User: The target is a GAF domain-containing protein from Streptomyces.

Target sequence: MPNSSSGARRVTWSSKADPDGRVRERWRRADCRTDWAHCGREWDAVAVELQRGLDALDALGLGLRQGYPVLADYLSNRLYVMVDPGTGHVCRDVPGVRVLSTGSQVLVPVSGAGTIAAHWVSPPRAARLVDSGKLAGALLRLVDVGAVAS

Starting minibinder: PPPPGEPIPPEHAEEAAELLRQARKRLADAEARGQGSPEEIQKLIEAYREVLKELPEPDPPDGDLLKAVRGLSAESLKKLREILEELRKIARR

Folding the sequences together gives this model.
Amino acid sequence: MPNSSSGARRVTWSSKADPDGRVRERWRRADCRTDWAHCGREWDAVAVELQRGLDALDALGLGLRQGYPVLADYLSNRLYVMVDPGTGHVCRDVPGVRVLSTGSQVLVPVSGAGTIAAHWVSPPRAARLVDSGKLAGALLRLVDVGAVAS
Amino acid sequence: PPPPGEPIPPEHAEEAAELLRQARKRLADAEARGQGSPEEIQKLIEAYREVLKELPEPDPPDGDLLKAVRGLSAESLKKLREILEELRKIARR
């Protein structure tokens, strides 16, 4: 019965996505490669066009190997940036942004880097999430730059 | 240009939303499993992307999805049904 001394002392993606273990149990039985993870419990997801989201993270100095969970959907060309639950609304009025919170789900890989529809561009390894206020500011600045004739 | 697509009746919005959600997951799983030929999967991916072009925001699915799919054409709803049927056939092999 190892608890605090097992190999996993950090909050992992799977424990944040599935705090009760019910989804992981279903994954083991059903041979799923992806599954729907609830938003609004352990994170909100900020969805934006893929390249614009990547540019915003770069503008914030957030490297893709720092352990913040960032998920790409190449099927719809979207990036999902995970922020603290209840804070995604900070980004709601930024043009081109959709916020997924309570009542929403995001498709995530059950293991590994993922699939065409759910790929970890920044694999979750840390407990910290991207700050929603800074993200909103970065995304908004990119809209303003794109609106200027250049 | 093709004739204008008839929008789906509102009573089909829940079906459209669910099919869109299922098609995304089933395509992702089939691709990850290497099911079907690459040509088959790519064809279904492109068909799904054509449906996404009719959505004001191509990010399914959440509580607002029913609103987003109300403008979807009947042709696209039929296409979602066909994508799922083809994925079912591929999975049965």

All complexes and binding outcomes here are computed predictions, not measurements.

What do P61→A and A68→Q do to the binder?

Model: Predicted binding is improved, and this mutant becomes the parent. Binder loop residue 61 still rests against target W36 and gains a backbone hydrogen bond with target Q105, plausibly because alanine has the amide hydrogen that proline lacks. Q68, in helix 3, only grazes target R98, though neither mutation is tested alone.

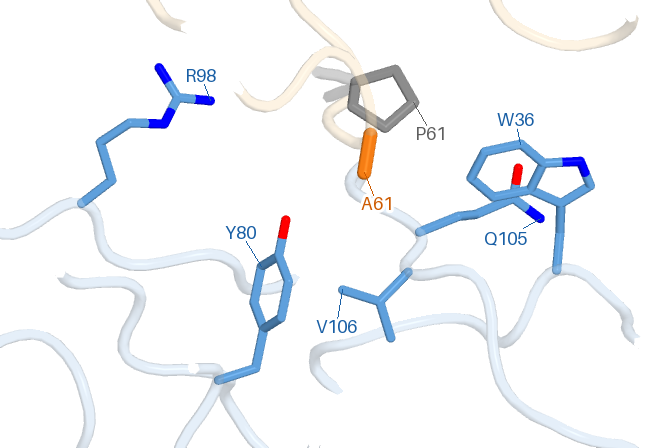
P61→A, old side chain gray and new orange, with target W36, Q105 and V106 in blue. Dashes in these pictures mark polar contacts in a single prediction; the description keeps to bonds found in a majority of the models.

User: What about K25→H, L27→A and A32→Y?

Model: This mutant is far less likely to bind, by the model, which finds no reliable placement for it. In the parent's helix 1, K25 hydrogen-bonds to the target's T34 backbone, L27 touches target L75, and A32 lies against target R33 and T115. Disturbing any of these could be responsible.

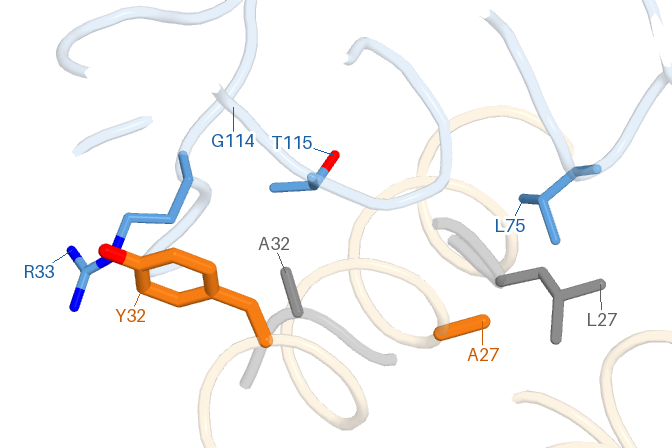
A32→Y and L27→A, with target R33, L75 and T115.

User: And R49→F, P58→W and D59→W?

Model: Predicted binding is greatly reduced, and the complex is uncertain. Aromatic rings cannot reproduce binder R49's hydrogen bonds to the target backbone at Y74 and L75, or binder D59's salt bridge with target R98. Tryptophan may also fit poorly where P58 meets target R78.

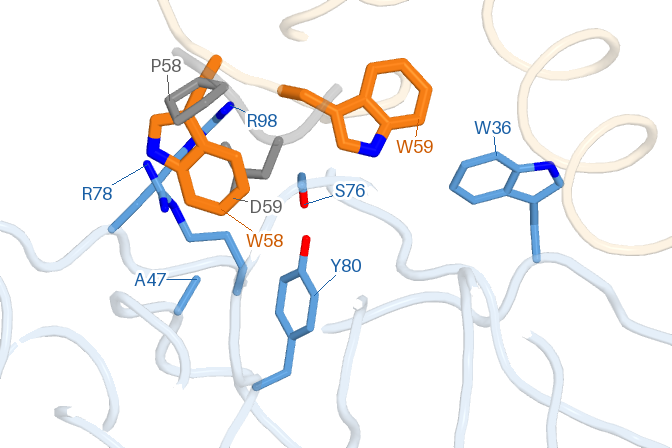
D59→W and P58→W, with target R78, Y80 and R98.

User: How do E31→W, A32→T and A61→Y fare?

Model: They sharply reduce predicted binding, leaving no dependable pose. The binder gives up the carboxylate that hydrogen-bonds to the target's I116 backbone. Both alanines sit directly against the target, so larger replacements may crowd it.

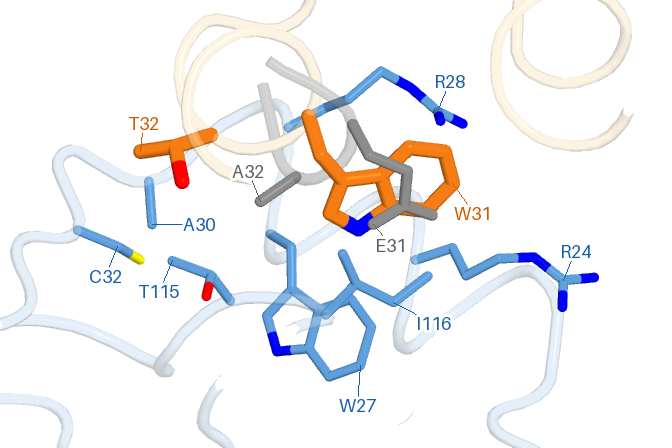
E31→W and A32→T, with target residues including T115 and I116.

User: What happens with A32→Y, L52→W and A61→L?

Model: Predicted binding is much reduced, and the binder sits differently. Its residue 32 leaves target R33 and T115 for A47, R78 and Y80. Binder residue 52 loses target S76, and residue 61 loses its bond with target Q105. The original arrangement may have no room for the combined bulk.

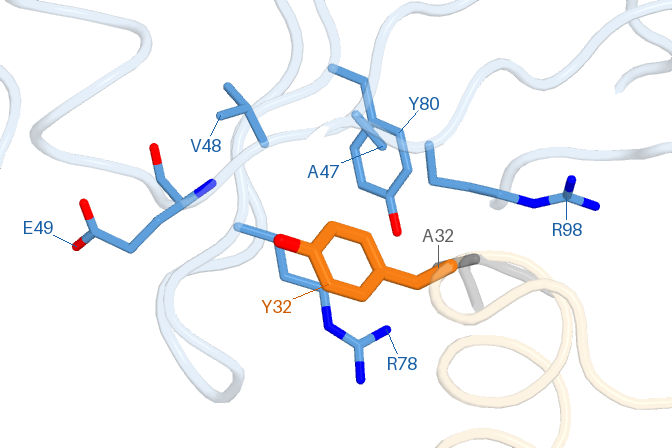
A32→Y with target A47, R78 and Y80, the old binder laid onto the new pose.

User: What about R49→I with E57→W?

Model: The model makes this mutant less likely to bind. In helix 2, I49 touches target L75 but loses arginine's hydrogen bonds to the target backbone. In the loop, W57 keeps target R98 and adds R78 and G96. The extra packing apparently does not compensate for the polar groups removed.

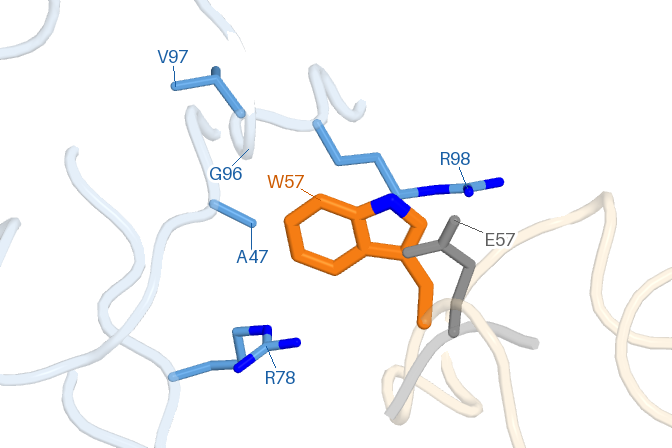
E57→W, with target R78, G96 and R98.

User: And L27→K with L52→V?

Model: Predicted binding is strongly reduced, with no trustworthy placement. Binder L27 lies against target L75, a nonpolar neighbor that may suit lysine poorly, while valine shortens the side chain reaching target S76. Their effects cannot be separated.

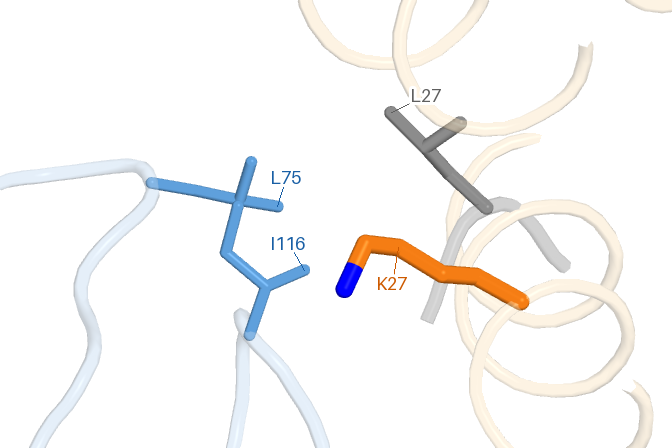
L27→K with target L75 and I116, the mutant laid onto the parent's pose.

User: What do A28→F, R33→D and D59→A do?

Model: Predicted binding is essentially unchanged, so the parent stays. Binder F28 packs against target L75 and T115 through A117, and D33 turns a like-charge pairing with target R33 into a salt bridge. However, salt bridges to target D31 and R98 disappear, as do hydrogen bonds from binder D29 and E31 to the target backbone. Gains and losses may cancel.

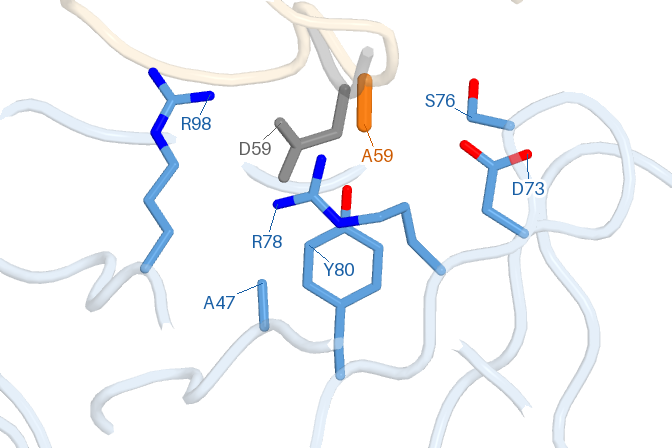
D59→A, with target R78, Y80 and R98.

User: How about K25→M, L27→K and D59→E?

Model: This mutant is much less likely to bind, by the model, and its position is unresolved. Methionine cannot donate binder K25's hydrogen bond to the target's T34 backbone, and lysine again brings charge toward target L75. E59 keeps the loop's negative charge, but its extra length may alter the pairing with target R98.

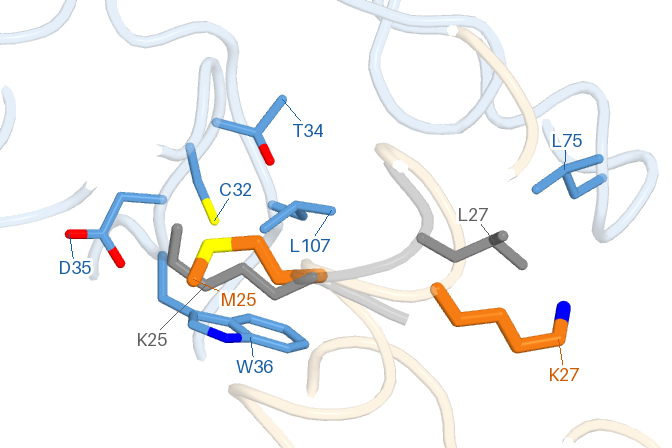
K25→M and L27→K, with target T34, L75 and L107.

User: What about R24→K alone?

Model: This improves predicted binding and is carried forward. The helix 1 lysine keeps the salt bridge with target D73 and adds packing against target L107 and A117, while binder A61 picks up target V106. A slimmer cation seems to fit this partly nonpolar spot better.

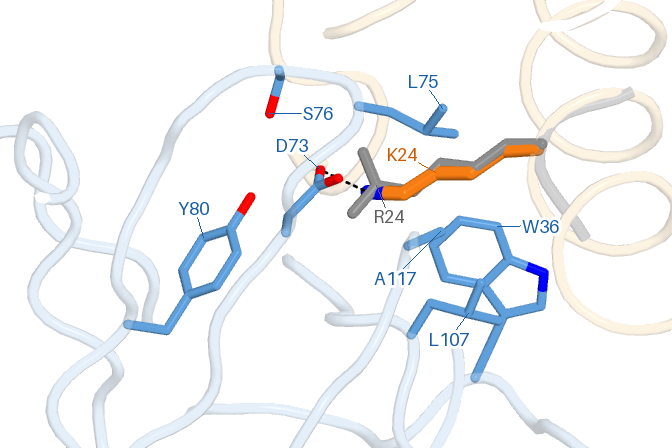
R24→K, with target D73, L107 and A117.

User: And K24→M, I45→W and G63→Y?

Model: Predicted binding is greatly reduced. Binder M24 keeps nonpolar contacts but loses the salt bridge with target D73. In helix 2, W45 reaches beyond target L75 to I116 and A117, and loop Y63 retains its backbone bond to target S104. The missing charge is a plausible cause, though either large ring could contribute.

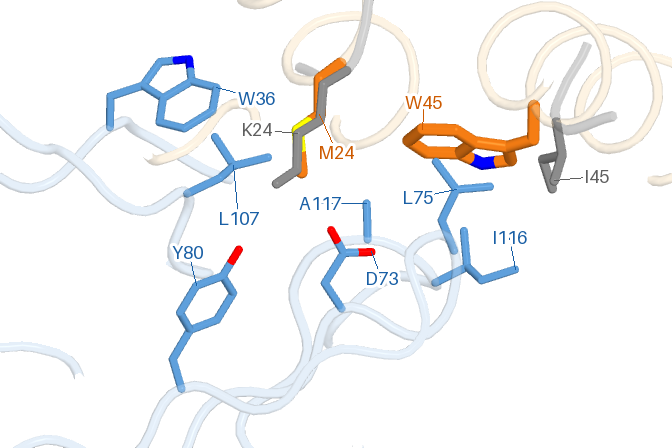
K24→M and I45→W, with target D73, L75, I116 and A117.

User: What happens with R21→L, I45→Y and L52→A?

Model: The mutant is more likely to bind, by the model, and becomes the parent. In helix 1, L21 stays against target W36, exchanging arginine's hydrogen bond to target Q105 for one between its own backbone and W36. Binder Y45 keeps target L75 and adds I116 and A117, while A52 lets go of target S76. Better coverage of nonpolar surface may explain the combined gain.

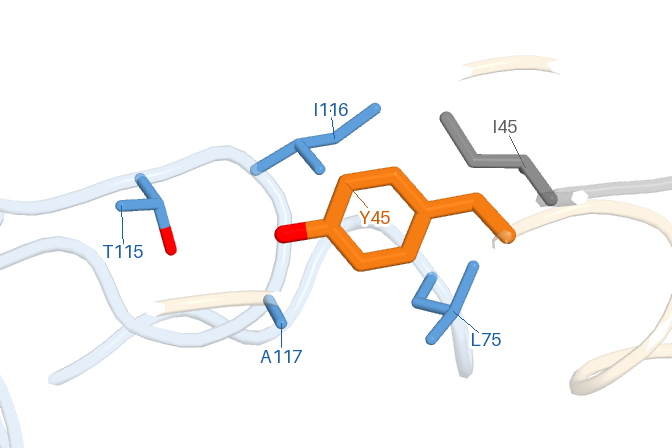
I45→Y, with target L75, I116 and A117.

User: What does Y45→R do?

Model: It sharply reduces predicted binding. Arginine still reaches target L75 and I116 but not A117, and binder K24, K25 and A28 also lose some packing. This nonpolar patch seems to prefer an uncharged side chain, which may also help seat helix 1.

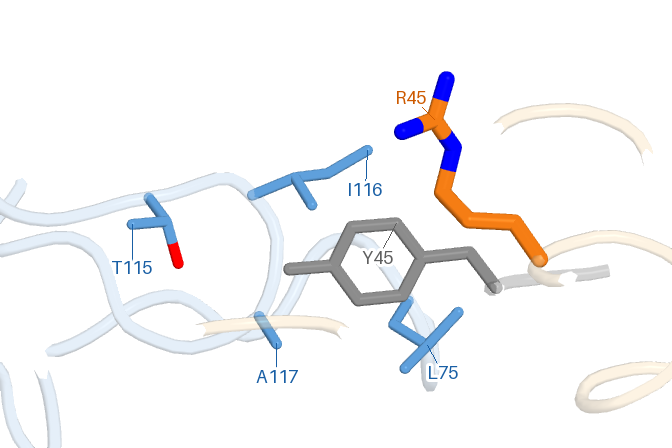
Y45→R, with target L75, I116 and A117.

User: How do L21→R and E31→Y fare?

Model: Predicted binding is much reduced. Binder R21 still touches target W36, but without the backbone hydrogen bond. Y31 rests on target I116 yet loses glutamate's bond to that backbone and its contact with target T115. Packing alone seems a poor substitute for those bonds.

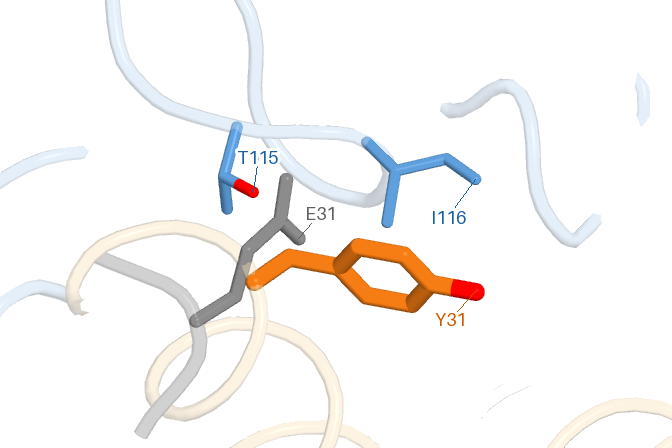
E31→Y, with target T115 and I116.

User: And L21→R with G63→E?

Model: Predicted binding is reduced. Binder R21 regains the hydrogen bond to target Q105 but gives up its backbone bond to W36. In the loop, E63 touches target G103 and loses the backbone bond to S104, perhaps because that bond benefits from glycine's flexibility, although tyrosine preserves it in an earlier mutant.

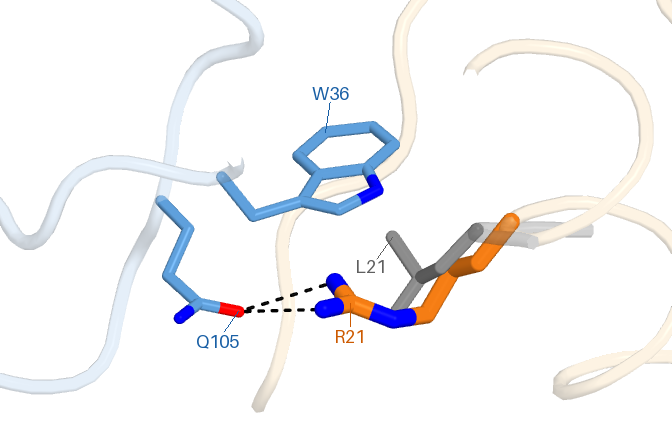
L21→R, with target W36 and Q105.

User: What about E31→F alone?

Model: The model finds this mutant far less likely to bind and cannot place it with confidence. Binder E31 lies against target T115 and hydrogen-bonds to the I116 backbone. Phenylalanine has no acceptor to offer, which suggests that this polar contact matters.

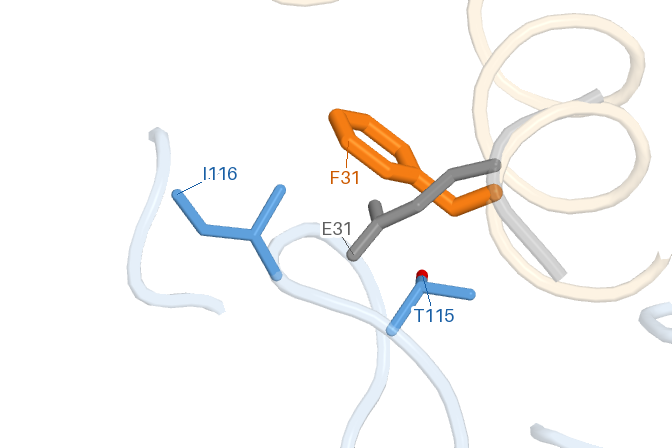
E31→F with target T115 and I116, the mutant laid onto the parent's pose.

User: And E31→F together with Y48→F and A61→G?

Model: They reduce predicted binding. Binder F31 lies against target L75 and I116 without the hydrogen bond, and F48 in helix 2 loses target L75. G61 keeps its backbone bond with target Q105 but no longer touches V106. The contacts do not explain why the drop is smaller than with E31→F alone.

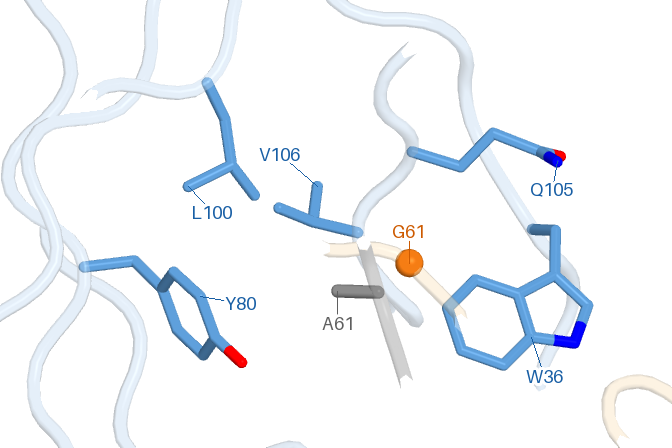
A61→G, with target W36, Q105 and V106.

User: What do K24→R, R33→K and A61→S do?

Model: Predicted binding is strongly reduced. Binder R24 keeps the salt bridge with target D73 but loses L107 and A117, consistent with lysine fitting better. K33 preserves the salt bridge with target D31, while S61 touches target W36 and loses Q105 and V106. Serine also has an amide hydrogen, so that alone does not secure the backbone bond.

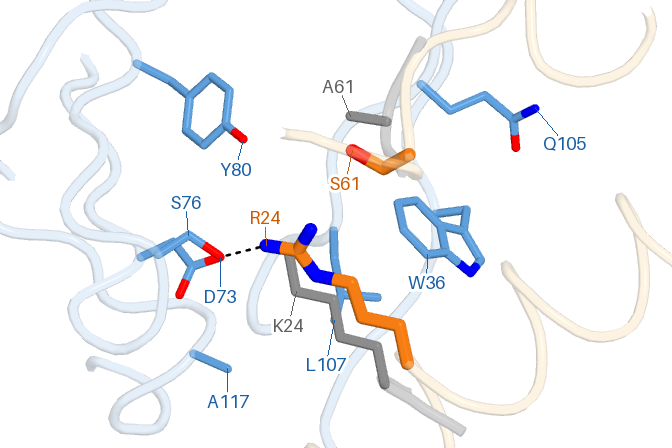
K24→R and A61→S, with target W36, D73, Q105 and L107.

User: Which design is best overall, and what does this target want from a binder?

Model: The best carries R21→L, R24→K, I45→Y, L52→A, P61→A and A68→Q. Its predicted binding is greatly improved over the start, and its interface is modeled with confidence.

Final sequence: PPPPGEPIPPEHAEEAAELLLQAKKRLADAEARGQGSPEEIQKLYEAYREVAKELPEPDPADGDLLKQVRGLSAESLKKLREILEELRKIARR

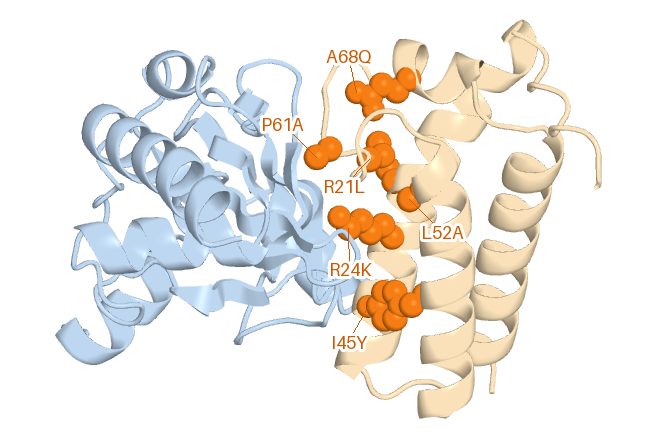
The final complex, target pale blue and binder pale orange, with the side chains that differ from the start as orange spheres.

In binder helix 1, the predictions favor lysine at 24, pairing with target D73 while touching L107 and A117, and glutamate at 31, bonding to the target's I116 backbone. In helix 2, they favor tyrosine over arginine at 45, against target L75, I116 and A117. Single mutations support each of these.

Less certainly, since they are tested only in combination, the predictions favor binder L21 against target W36, K25 bonding to the target's T34 backbone, a nonpolar residue at 27, and alanine at 61, whose backbone pairs with target Q105. They disfavor positive charge at binder positions 27 and 45, aromatic rings at 31, and larger side chains at 32 and 61.